# Side-chain requirements of a minibinder against a flavodoxin-like domain

A binder at this site had to accommodate aromatic side chains, a positively charged helix face and a glycine-rich loop that offered little besides backbone. The target was a bacterial flavodoxin-like domain-containing protein, and the binder a helical miniprotein of 84 residues. All structures and changes in binding were computed, not measured.

Target sequence: MNRTLIVYFSYQGHTRQVAEQLQKATGGTLFEIKAAEAYPSDYESCVARAKKEVREGRWPELAEHCKDIASYDTILLGTPNWFNTLAPPVAAFLASNDFSGKTIAAFCTHGGGGLGRITGDVRKLGTGATVLSSLEVYGRDAADAGRRIDAWLSANDLNRR

Starting binder sequence: SEEEEREELTKEIEELLRKLAPDDEDYEKMKGLMQNMLEFMDAEVMRKFKKNFKELLEEMLKKGAPSKERRRAFRDFLKDFMDF

Predicted complex (target, then binder):
């Protein structure tokens, strides 16, 4: 039986909304990535911290680790587009695990930046994984992404239960 | 080089931004937001953005100088471009 983990970081809630719809569509297990120190709610402070983390390649400590990651075959990995790439907590998650024998398919929320370097950075950091095509969703459309999700899952042969 | 092309593209995009925001204070605020948005983009993505921005700017300017409300909408777009 193929076991699916839906692991994501969300700041404004858009990525969480997509993750919840993916859970309904796949039956996968949700796991929210959280930095040990929460990002400031103030836009300027959040951007300044994230910029430094991306520039330096210095990922935050994570609040929790997924203890049973070895038991999953497929990882649906969710991130907002921050500075044309993964949010730093998602990069930290990828860097702290071995994905040998696993499949990763990323999904991203954005306001116009699209996927940027997300798929490529998943390949770089997701050591050992087979990386499939990524989904992008406008944050403003995140609450009603079902058609895009279904098409993406079908295209990647991920809707098999 | 990729870095030299990115620097050239950044200057060109900032020149386009100047047409939208002729006031220095408004320009500097938008420039800061634009630089955050462009940082870490590769040249291919920046070329696509420049083309789209130039087209958008041309349409806006057909209707005359951008209103205060349009300039605010564009600043909001820059903030929202990344999903912060």
């Amino acid at each position: 039986m193929n076991r699916t983990l839906i692991v994501y970081f969300s700041y404004q809630g858009h990525t969480r909304q997509v993750a919840e719809q993916l859970q309904k569509a796949t039956g996968g297990t949700l796991f929210e990535i959280k930095a040990a120190e929460a990002y400031p709610s103030d836009y300027e402070s959040c951007v300044a911290r994230a910029k430094k983390e991306v520039r330096e390649g210095r990922w935050p400590e994570l609040a929790e680790h997924c203890k049973d990651i070895a038991s999953y075959d497929t990882i649906l990995l969710g991130t907002p587009n921050w500075f044309n790439t993964l949010a730093p907590p998602v990069a930290a998650f990828l860097a702290s695990n071995d994905f040998s024998g696993k499949t990763i398919a990323a999904f991203c929320t954005h306001g116009g930046g699209g996927l940027g370097r997300i798929t490529g950075d998943v390949r770089k950091l997701g050591t050992g994984a087979t990386v499939l095509s990524s989904l992008e969703v406008y944050g403003r459309d995140a609450a009603d992404a079902g058609r895009r999700i279904d098409a993406w899952l079908s295209a990647n042969d991920l809707n098999r239960r | 080089s990729e870095e030299e092309e990115r620097e050239e593209l950044t200057k060109e995009i900032e020149e386009l931004l100047r047409k939208l925001a002729p006031d220095d204070e408004d320009y500097e605020k938008m420039k800061g937001l634009m630089q955050n948005m462009l940082e870490f983009m590769d040249a291919e993505v920046m070329r696509k953005f420049k083309k789209n921005f130039k087209e958008l700017l041309e349409e806006m300017l057909k209707k005359g100088a951008p209103s205060k409300e349009r300039r605010r909408a564009f600043r909001d777009f820059l903030k929202d471009f990344m999903d912060f």

Initially, binder helix 2 lay against target Lys51, Val54, Arg55 and Phe83, while the end of helix 4 and the tail met the target's aromatic residues and its loop from Gly111 to Gly113. Each design was made from the best one so far, termed the parent sequence, and only improvements were carried forward.

## Methionine in place of Lys79

Lys79, in binder helix 4, rested against target Tyr43. Binding was examined for the methionine variant, and the prediction was a gain over the starting sequence. Met79 contacted target Val47, while binder Met37 reached target Phe83 and binder Arg75 paired with target Glu44, although some backbone hydrogen bonds were lost. An uncharged chain probably suited this nonpolar patch better. The mutation was retained.

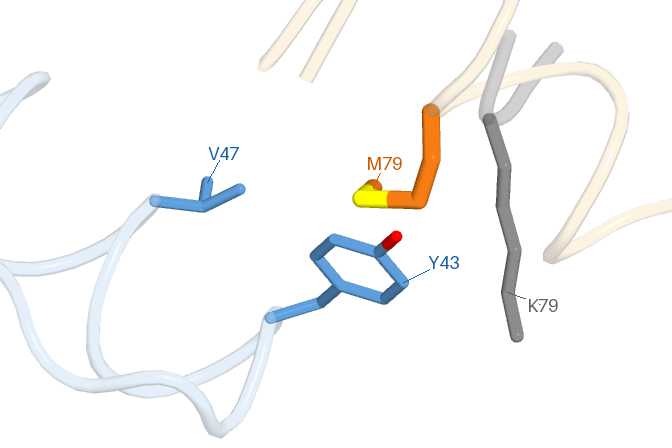
Methionine (orange) in place of binder Lys79 (gray), with target Tyr43 and Val47 in blue. In every panel, a dashed line is a polar contact in that particular model; only those that persist from model to model count as bonds in the text.

## Tryptophan in place of Phe40

Phe40, in binder helix 2, sat among target Lys51, Val54, Arg55 and Phe83. The predicted consequence of tryptophan was weakened binding. Of that packing, only the Phe83 contact survived, although the backbone hydrogen-bonded to target Asn84 and Arg117. The larger ring may have fitted poorly against the target helix.

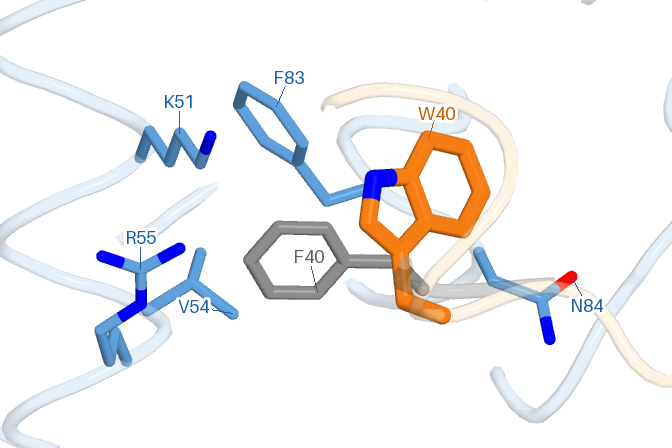
Tryptophan in place of binder Phe40, with target Lys51, Val54, Arg55 and Phe83.

## Threonine in place of Asp83

Asp83, in the binder's tail, hydrogen-bonded to target His14 and Thr109 and lay against Pro80 and His110. Threonine appeared highly detrimental to predicted binding. It touched only target Trp82, and neighboring binder residues lost backbone hydrogen bonds to target Gly111 and Gln12. A short, neutral, branched side chain presumably could not replace the carboxylate as an anchor for the tail.

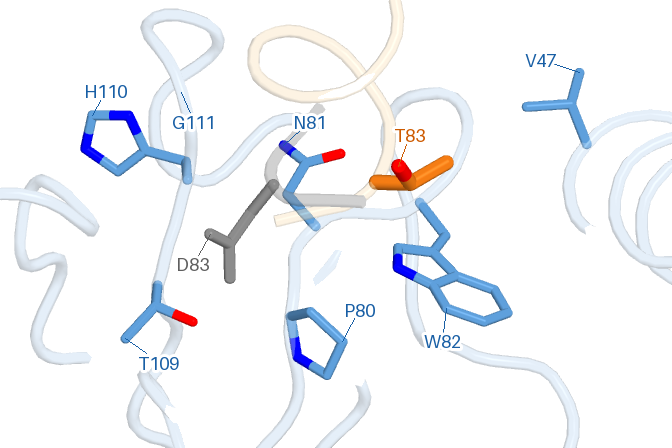
Threonine in place of binder Asp83, with target Pro80, Trp82, Thr109 and His110.

## Methionine in place of Phe84

The binder's terminal Phe84 contacted target Cys46, Val47, Ala50, Trp82 and Phe83. For the methionine variant, the computed result was a gain in binding over the parent sequence. Met84 gave up Ala50 but added target Tyr11 and Tyr43, keeping the backbone hydrogen bond to Gln12. A flexible chain may have followed this aromatic pocket more closely than a rigid ring. The mutation was carried forward.

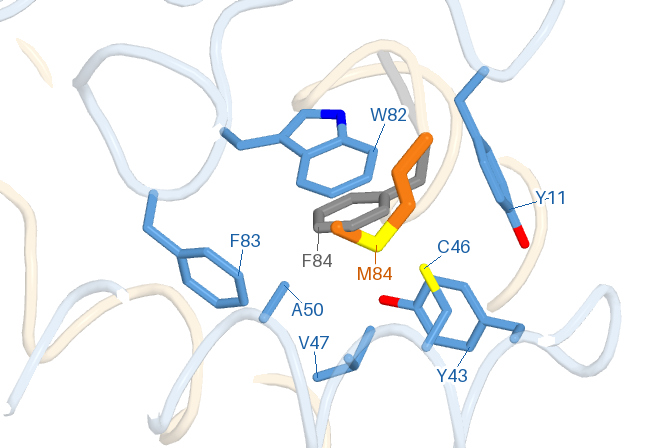
Methionine in place of binder Phe84, with target Tyr11, Tyr43, Trp82 and Phe83.

## Glutamine in place of Met82

Met82, at the end of binder helix 4, leaned on target Trp82 and Phe83. The modelled consequence of glutamine was preserved binding. Gln82 kept only the Phe83 contact, suggesting that packing against Trp82 from this position was dispensable. The parent sequence stayed unchanged.

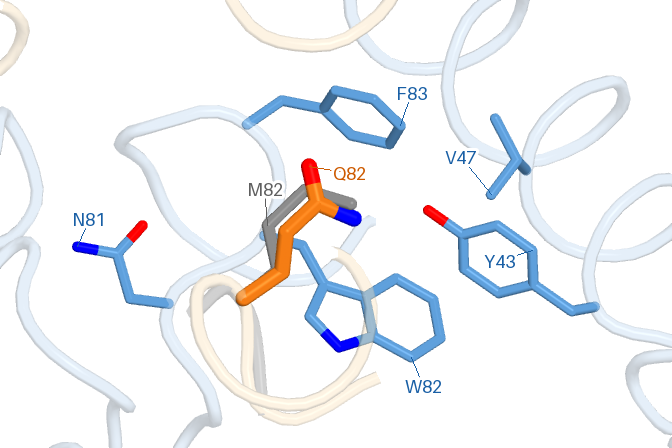
Glutamine in place of binder Met82, with target Tyr43, Trp82 and Phe83.

## Lysine in place of Glu15

Glu15, in binder helix 1, had no persistent contact with the target. Lysine appeared inconsequential for predicted binding and was not retained. It likewise found no partner, although binder Leu78 now touched target Tyr43. The charge reversal was probably too remote to matter.

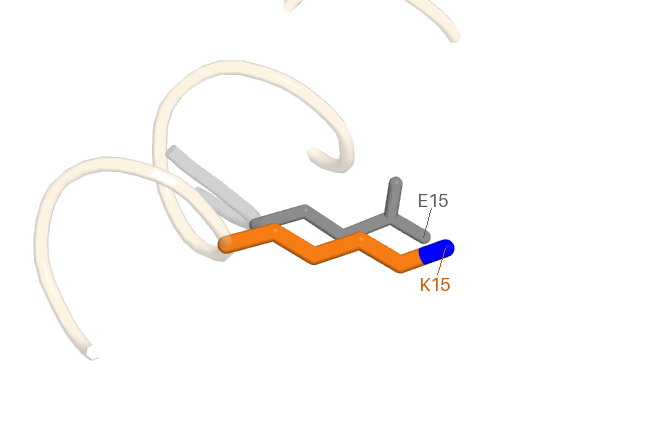
Lysine in place of binder Glu15, with no target residue near enough to show.

## Arginine in place of Lys48, lysine in place of Arg75 and glutamine in place of Met82

Lys48, in binder helix 3, grazed target Gly112 and Gly113. In helix 4, Arg75 contacted target Tyr43, and Met82 met target Trp82 and Phe83. Binding was examined for the triple variant, and a gain over the parent sequence was predicted.

Arg48 stayed at the fringe of the glycine loop, Lys75 kept the Tyr43 contact, and Gln82 hydrogen-bonded to that tyrosine. Binder Leu78 and Phe81 added packing against target Tyr43 and Gly111, respectively. The new hydrogen bond may have helped, but glutamine alone had been neutral, and no single mutation could be credited. All three were retained.

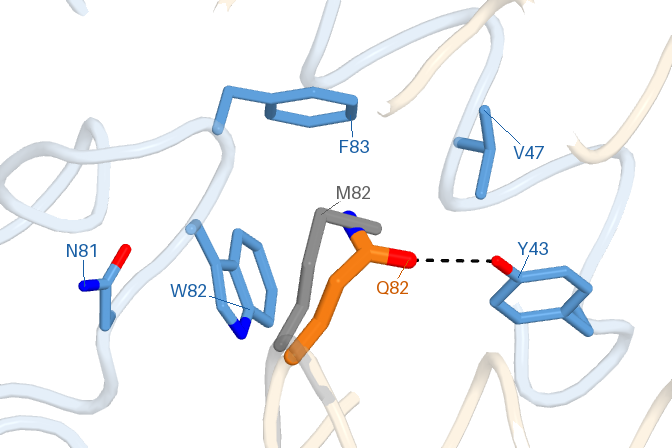
Glutamine in place of binder Met82, with target Tyr43, Val47, Trp82 and Phe83.

## Aspartate in place of Asn36

Asn36, in binder helix 2, lay against target Val47 and Lys51 and hydrogen-bonded to the lysine. The predicted consequence of aspartate was weakened binding. The binder adopted a different pose, in which Asp36 formed salt bridges with target Lys51 and Arg55 but left Val47. The added charge pairing apparently did not compensate for the rearrangement.

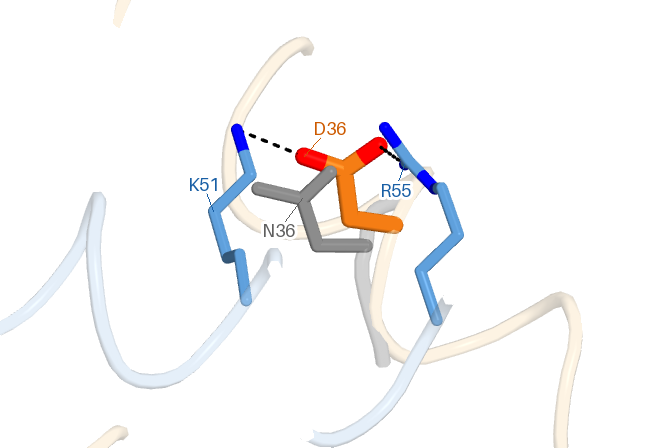
Aspartate in place of binder Asn36, with target Lys51 and Arg55 and the old binder superimposed on the new pose.

## Isoleucine in place of Phe40, aspartate in place of Leu78 and leucine in place of Phe81

Binder Phe40 bridged the target's basic helix and Phe83, binder Leu78 touched target Tyr43, and binder Phe81 covered target Gly111 to Gly113. Together, the mutations appeared highly detrimental to predicted binding. The binder could not be placed reliably, so no new contacts could be assigned. Removing two rings and putting a charge at a packing position were all plausible causes.

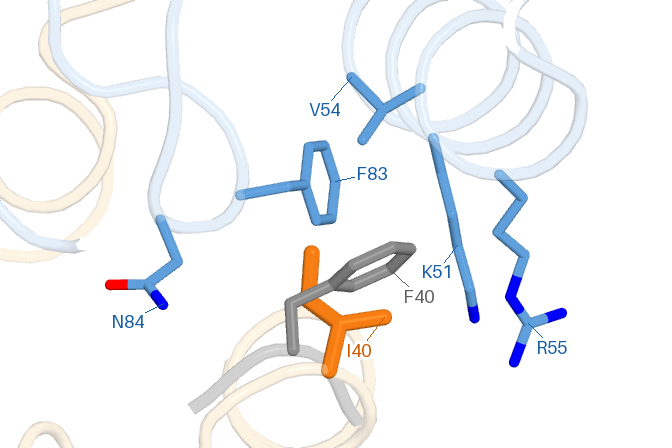
Isoleucine in place of binder Phe40, with target Lys51, Val54, Arg55 and Phe83.

## Valine in place of Phe40, threonine in place of Asp80 and serine in place of Phe81

Binder Asp80 and Phe81 both made main-chain hydrogen bonds to target Gly111, while binder Phe40 sat beside target Val54 and Phe83. The computed result for this variant was a large loss of binding relative to the parent sequence. No dependable arrangement of the complex emerged. The smaller side chains may have left both phenylalanine sites underfilled, although the three effects could not be separated.

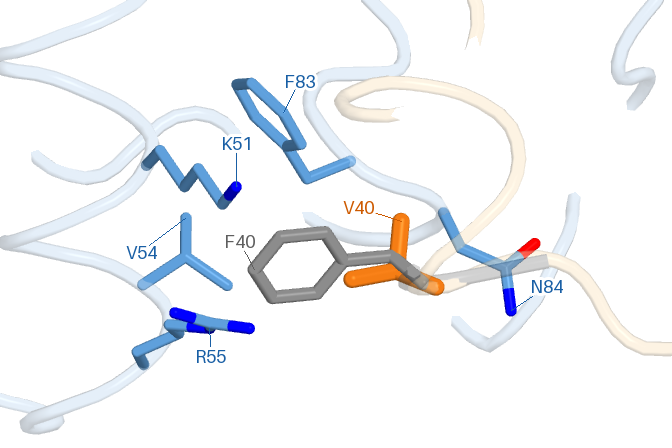
Valine in place of binder Phe40, with target Lys51, Val54, Arg55 and Phe83.

## Leucine in place of Met37

Met37, in binder helix 2, only brushed target Tyr43. The predicted consequence of leucine was strengthened binding. Leu37 was equally peripheral, and binder Phe81 lost its packing against target Gly111, so the contacts did not explain the gain. Leucine may have steadied the binder's own helices. It joined the parent sequence.

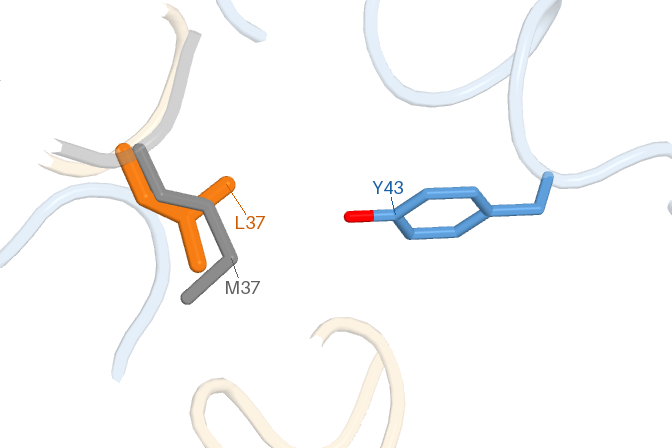
Leucine in place of binder Met37, with target Tyr43.

## Leucine in place of Phe81

Phe81, in binder helix 4, lay over target Gly112 and Gly113, with its backbone hydrogen-bonded to Gly111. Leucine appeared highly detrimental to modelled binding. This mutation alone left the binder's placement uncertain. Glycines expose flat peptide groups on which a ring can stack, and a branched aliphatic chain was probably a poor substitute despite being hydrophobic.

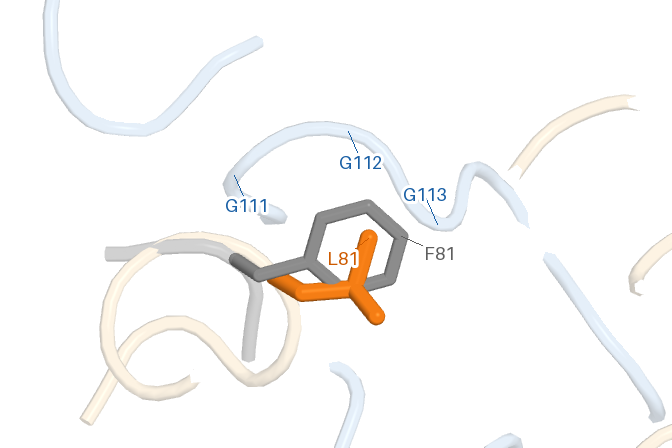
Leucine in place of binder Phe81, with target Gly111, Gly112 and Gly113.

## Aspartate in place of Asn36, alongside Leu37

Binder Asn36 still contacted target Val47 and Lys51 in the parent sequence, which now carried Leu37. When aspartate was examined here, predicted binding was on a par with the parent sequence. Asp36 formed a salt bridge with Lys51 while keeping Val47, and binder Gln82 hydrogen-bonded to the backbone of target Phe83. The preserved packing may explain why the earlier loss did not recur. The charge helped in neither background and was not retained.

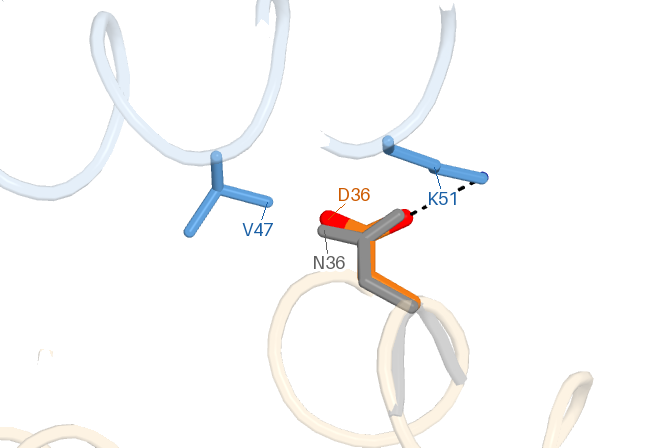
Aspartate in place of binder Asn36, with target Val47 and Lys51.

## Tyrosine in place of Phe81

The ring of binder Phe81 covered target Gly112 and Gly113. The computed consequence of tyrosine was preserved binding. Tyr81 reproduced both that packing and the backbone hydrogen bond to target Gly111. Set against the leucine result, this suggested that the flat aromatic face mattered and that a hydroxyl added little. Phenylalanine stayed in the parent sequence.

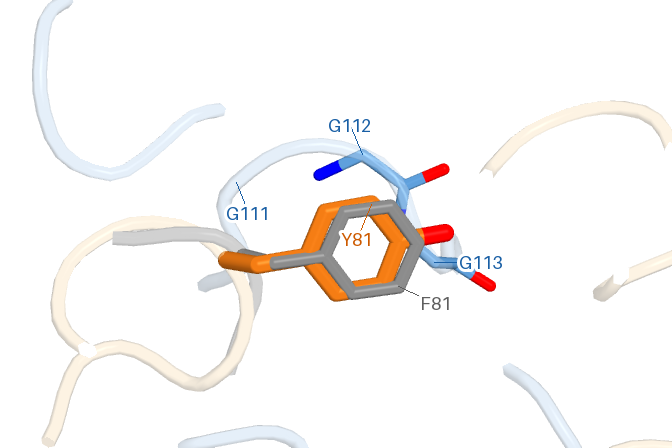
Tyrosine in place of binder Phe81, with target Gly111, Gly112 and Gly113.

## Aspartate in place of Asn36, leucine in place of Asn52 and phenylalanine in place of Leu78

Binder Asn36 contacted target Val47 and Lys51. Asn52, in binder helix 3, skimmed target Gly111 and Gly112, and binder Leu78 lightly touched target Tyr43. The combination appeared detrimental to predicted binding.

Asp36 paired with Lys51, Phe78 took over the Val47 contact, and Leu52 remained marginal. Although binder Leu37 and Arg48 gained contacts, binder Glu39 lost its salt bridge to Lys51, and binder Leu33 and Met84 parted from target Glu44 and Tyr43, respectively. New interactions may have displaced better ones, but the responsible mutation was not isolated.

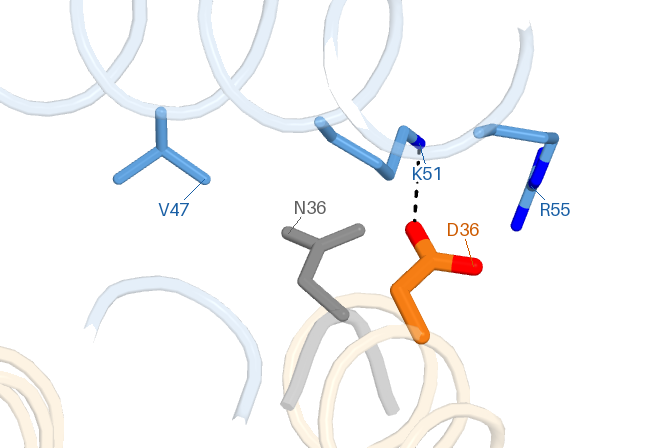
Aspartate in place of binder Asn36, with target Val47, Lys51 and Arg55.

## Glutamine in place of Glu39, histidine in place of Asp42 and tyrosine in place of Gln82

Glu39, in binder helix 2, formed salt bridges with target Lys51 and Arg55. Asp42, in a binder loop, grazed target Asn84, and binder Gln82 made glancing contact with target Tyr43 and Pro80 to Phe83. The modelled result for this variant was a large loss of binding relative to the parent sequence.

Gln39 managed only a hydrogen bond to Arg55, His42 stayed peripheral, and Tyr82 pressed against target Asn81 and Phe83. Binder Met84 lost target Tyr11 and Tyr43. Either the missing salt bridges or crowding of the tail by tyrosine could have contributed.

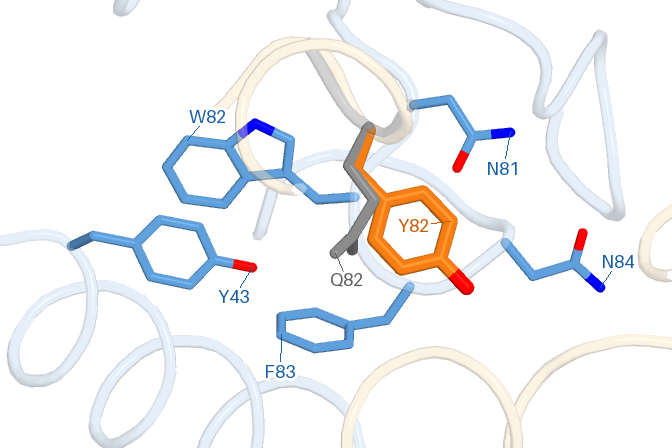
Tyrosine in place of binder Gln82, with target Tyr43, Asn81, Trp82 and Phe83.

## Glutamine in place of Leu33, methionine in place of Phe81 and isoleucine in place of Gln82

Leu33, in binder helix 2, rested on target Glu44, binder Phe81 covered the glycine loop, and binder Gln82 lay loosely beside target Tyr43 and Phe83. These mutations together appeared highly detrimental to predicted binding. The complex was too uncertain for contacts to be read. Loss of the ring at position 81 was a likely cause, given the result with leucine alone, although the other mutations may have added to it.

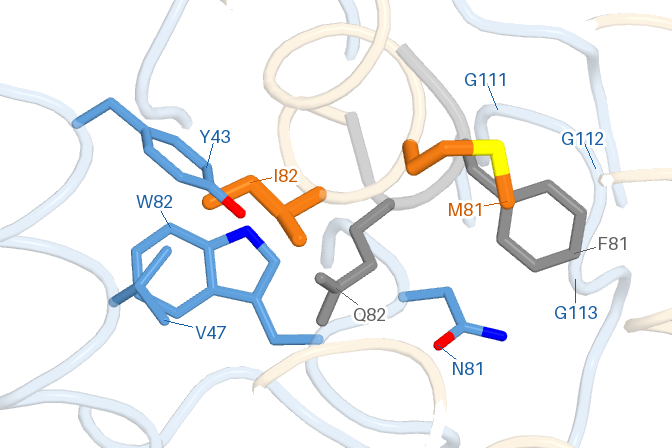
Isoleucine in place of binder Gln82 and methionine in place of Phe81, with target Tyr43, Trp82 and Gly111 to Gly113.

## The resulting design and the preferences of the site

The best design overall was the one that introduced Leu37, and it also carried Arg48, Lys75, Met79, Gln82 and Met84. It was predicted to bind far better than the starting design, and its interface was modelled with confidence.

Final binder sequence: SEEEEREELTKEIEELLRKLAPDDEDYEKMKGLMQNLLEFMDAEVMRRFKKNFKELLEEMLKKGAPSKERRRAFKDFLMDFQDM

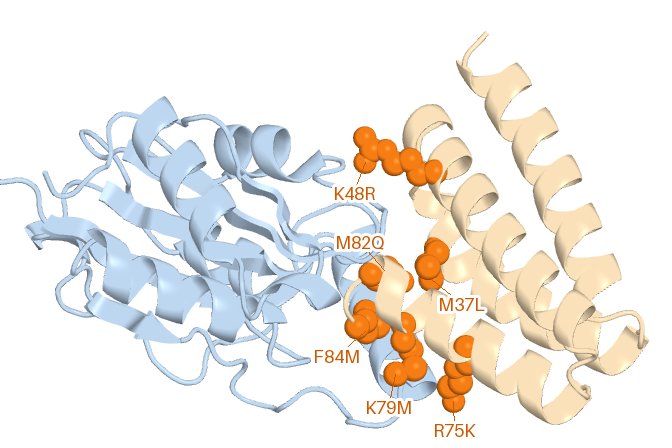
The final complex, with the target in pale blue, the binder in pale orange and the side chains that differ from the start as orange spheres.

The predictions favored an interface built around the binder's C terminus. Position 81 called for a flat ring, phenylalanine or tyrosine, over the target's glycine loop. Position 83 favored aspartate, hydrogen-bonded to target His14 and Thr109. Flexible, nonpolar methionine suited both position 84, in the aromatic pocket, and position 79, near target Tyr43 and Val47.

On binder helix 2, the predictions favored phenylalanine over tryptophan at position 40, leucine at 37 and neutral asparagine at 36. Binder Glu39 complemented target Lys51 and Arg55. In the final model, binder Arg48 also hydrogen-bonded to the backbone of target Gly113, and binder Lys75 paired with target Glu44, but none of these three charged positions was varied alone.

The models argued against a nonaromatic residue at binder position 81, threonine at 83 and a larger ring at 40, and gave no reason to add negative charge at 36. Designs that gained a salt bridge while losing established packing were predicted to bind less well than the parent sequence.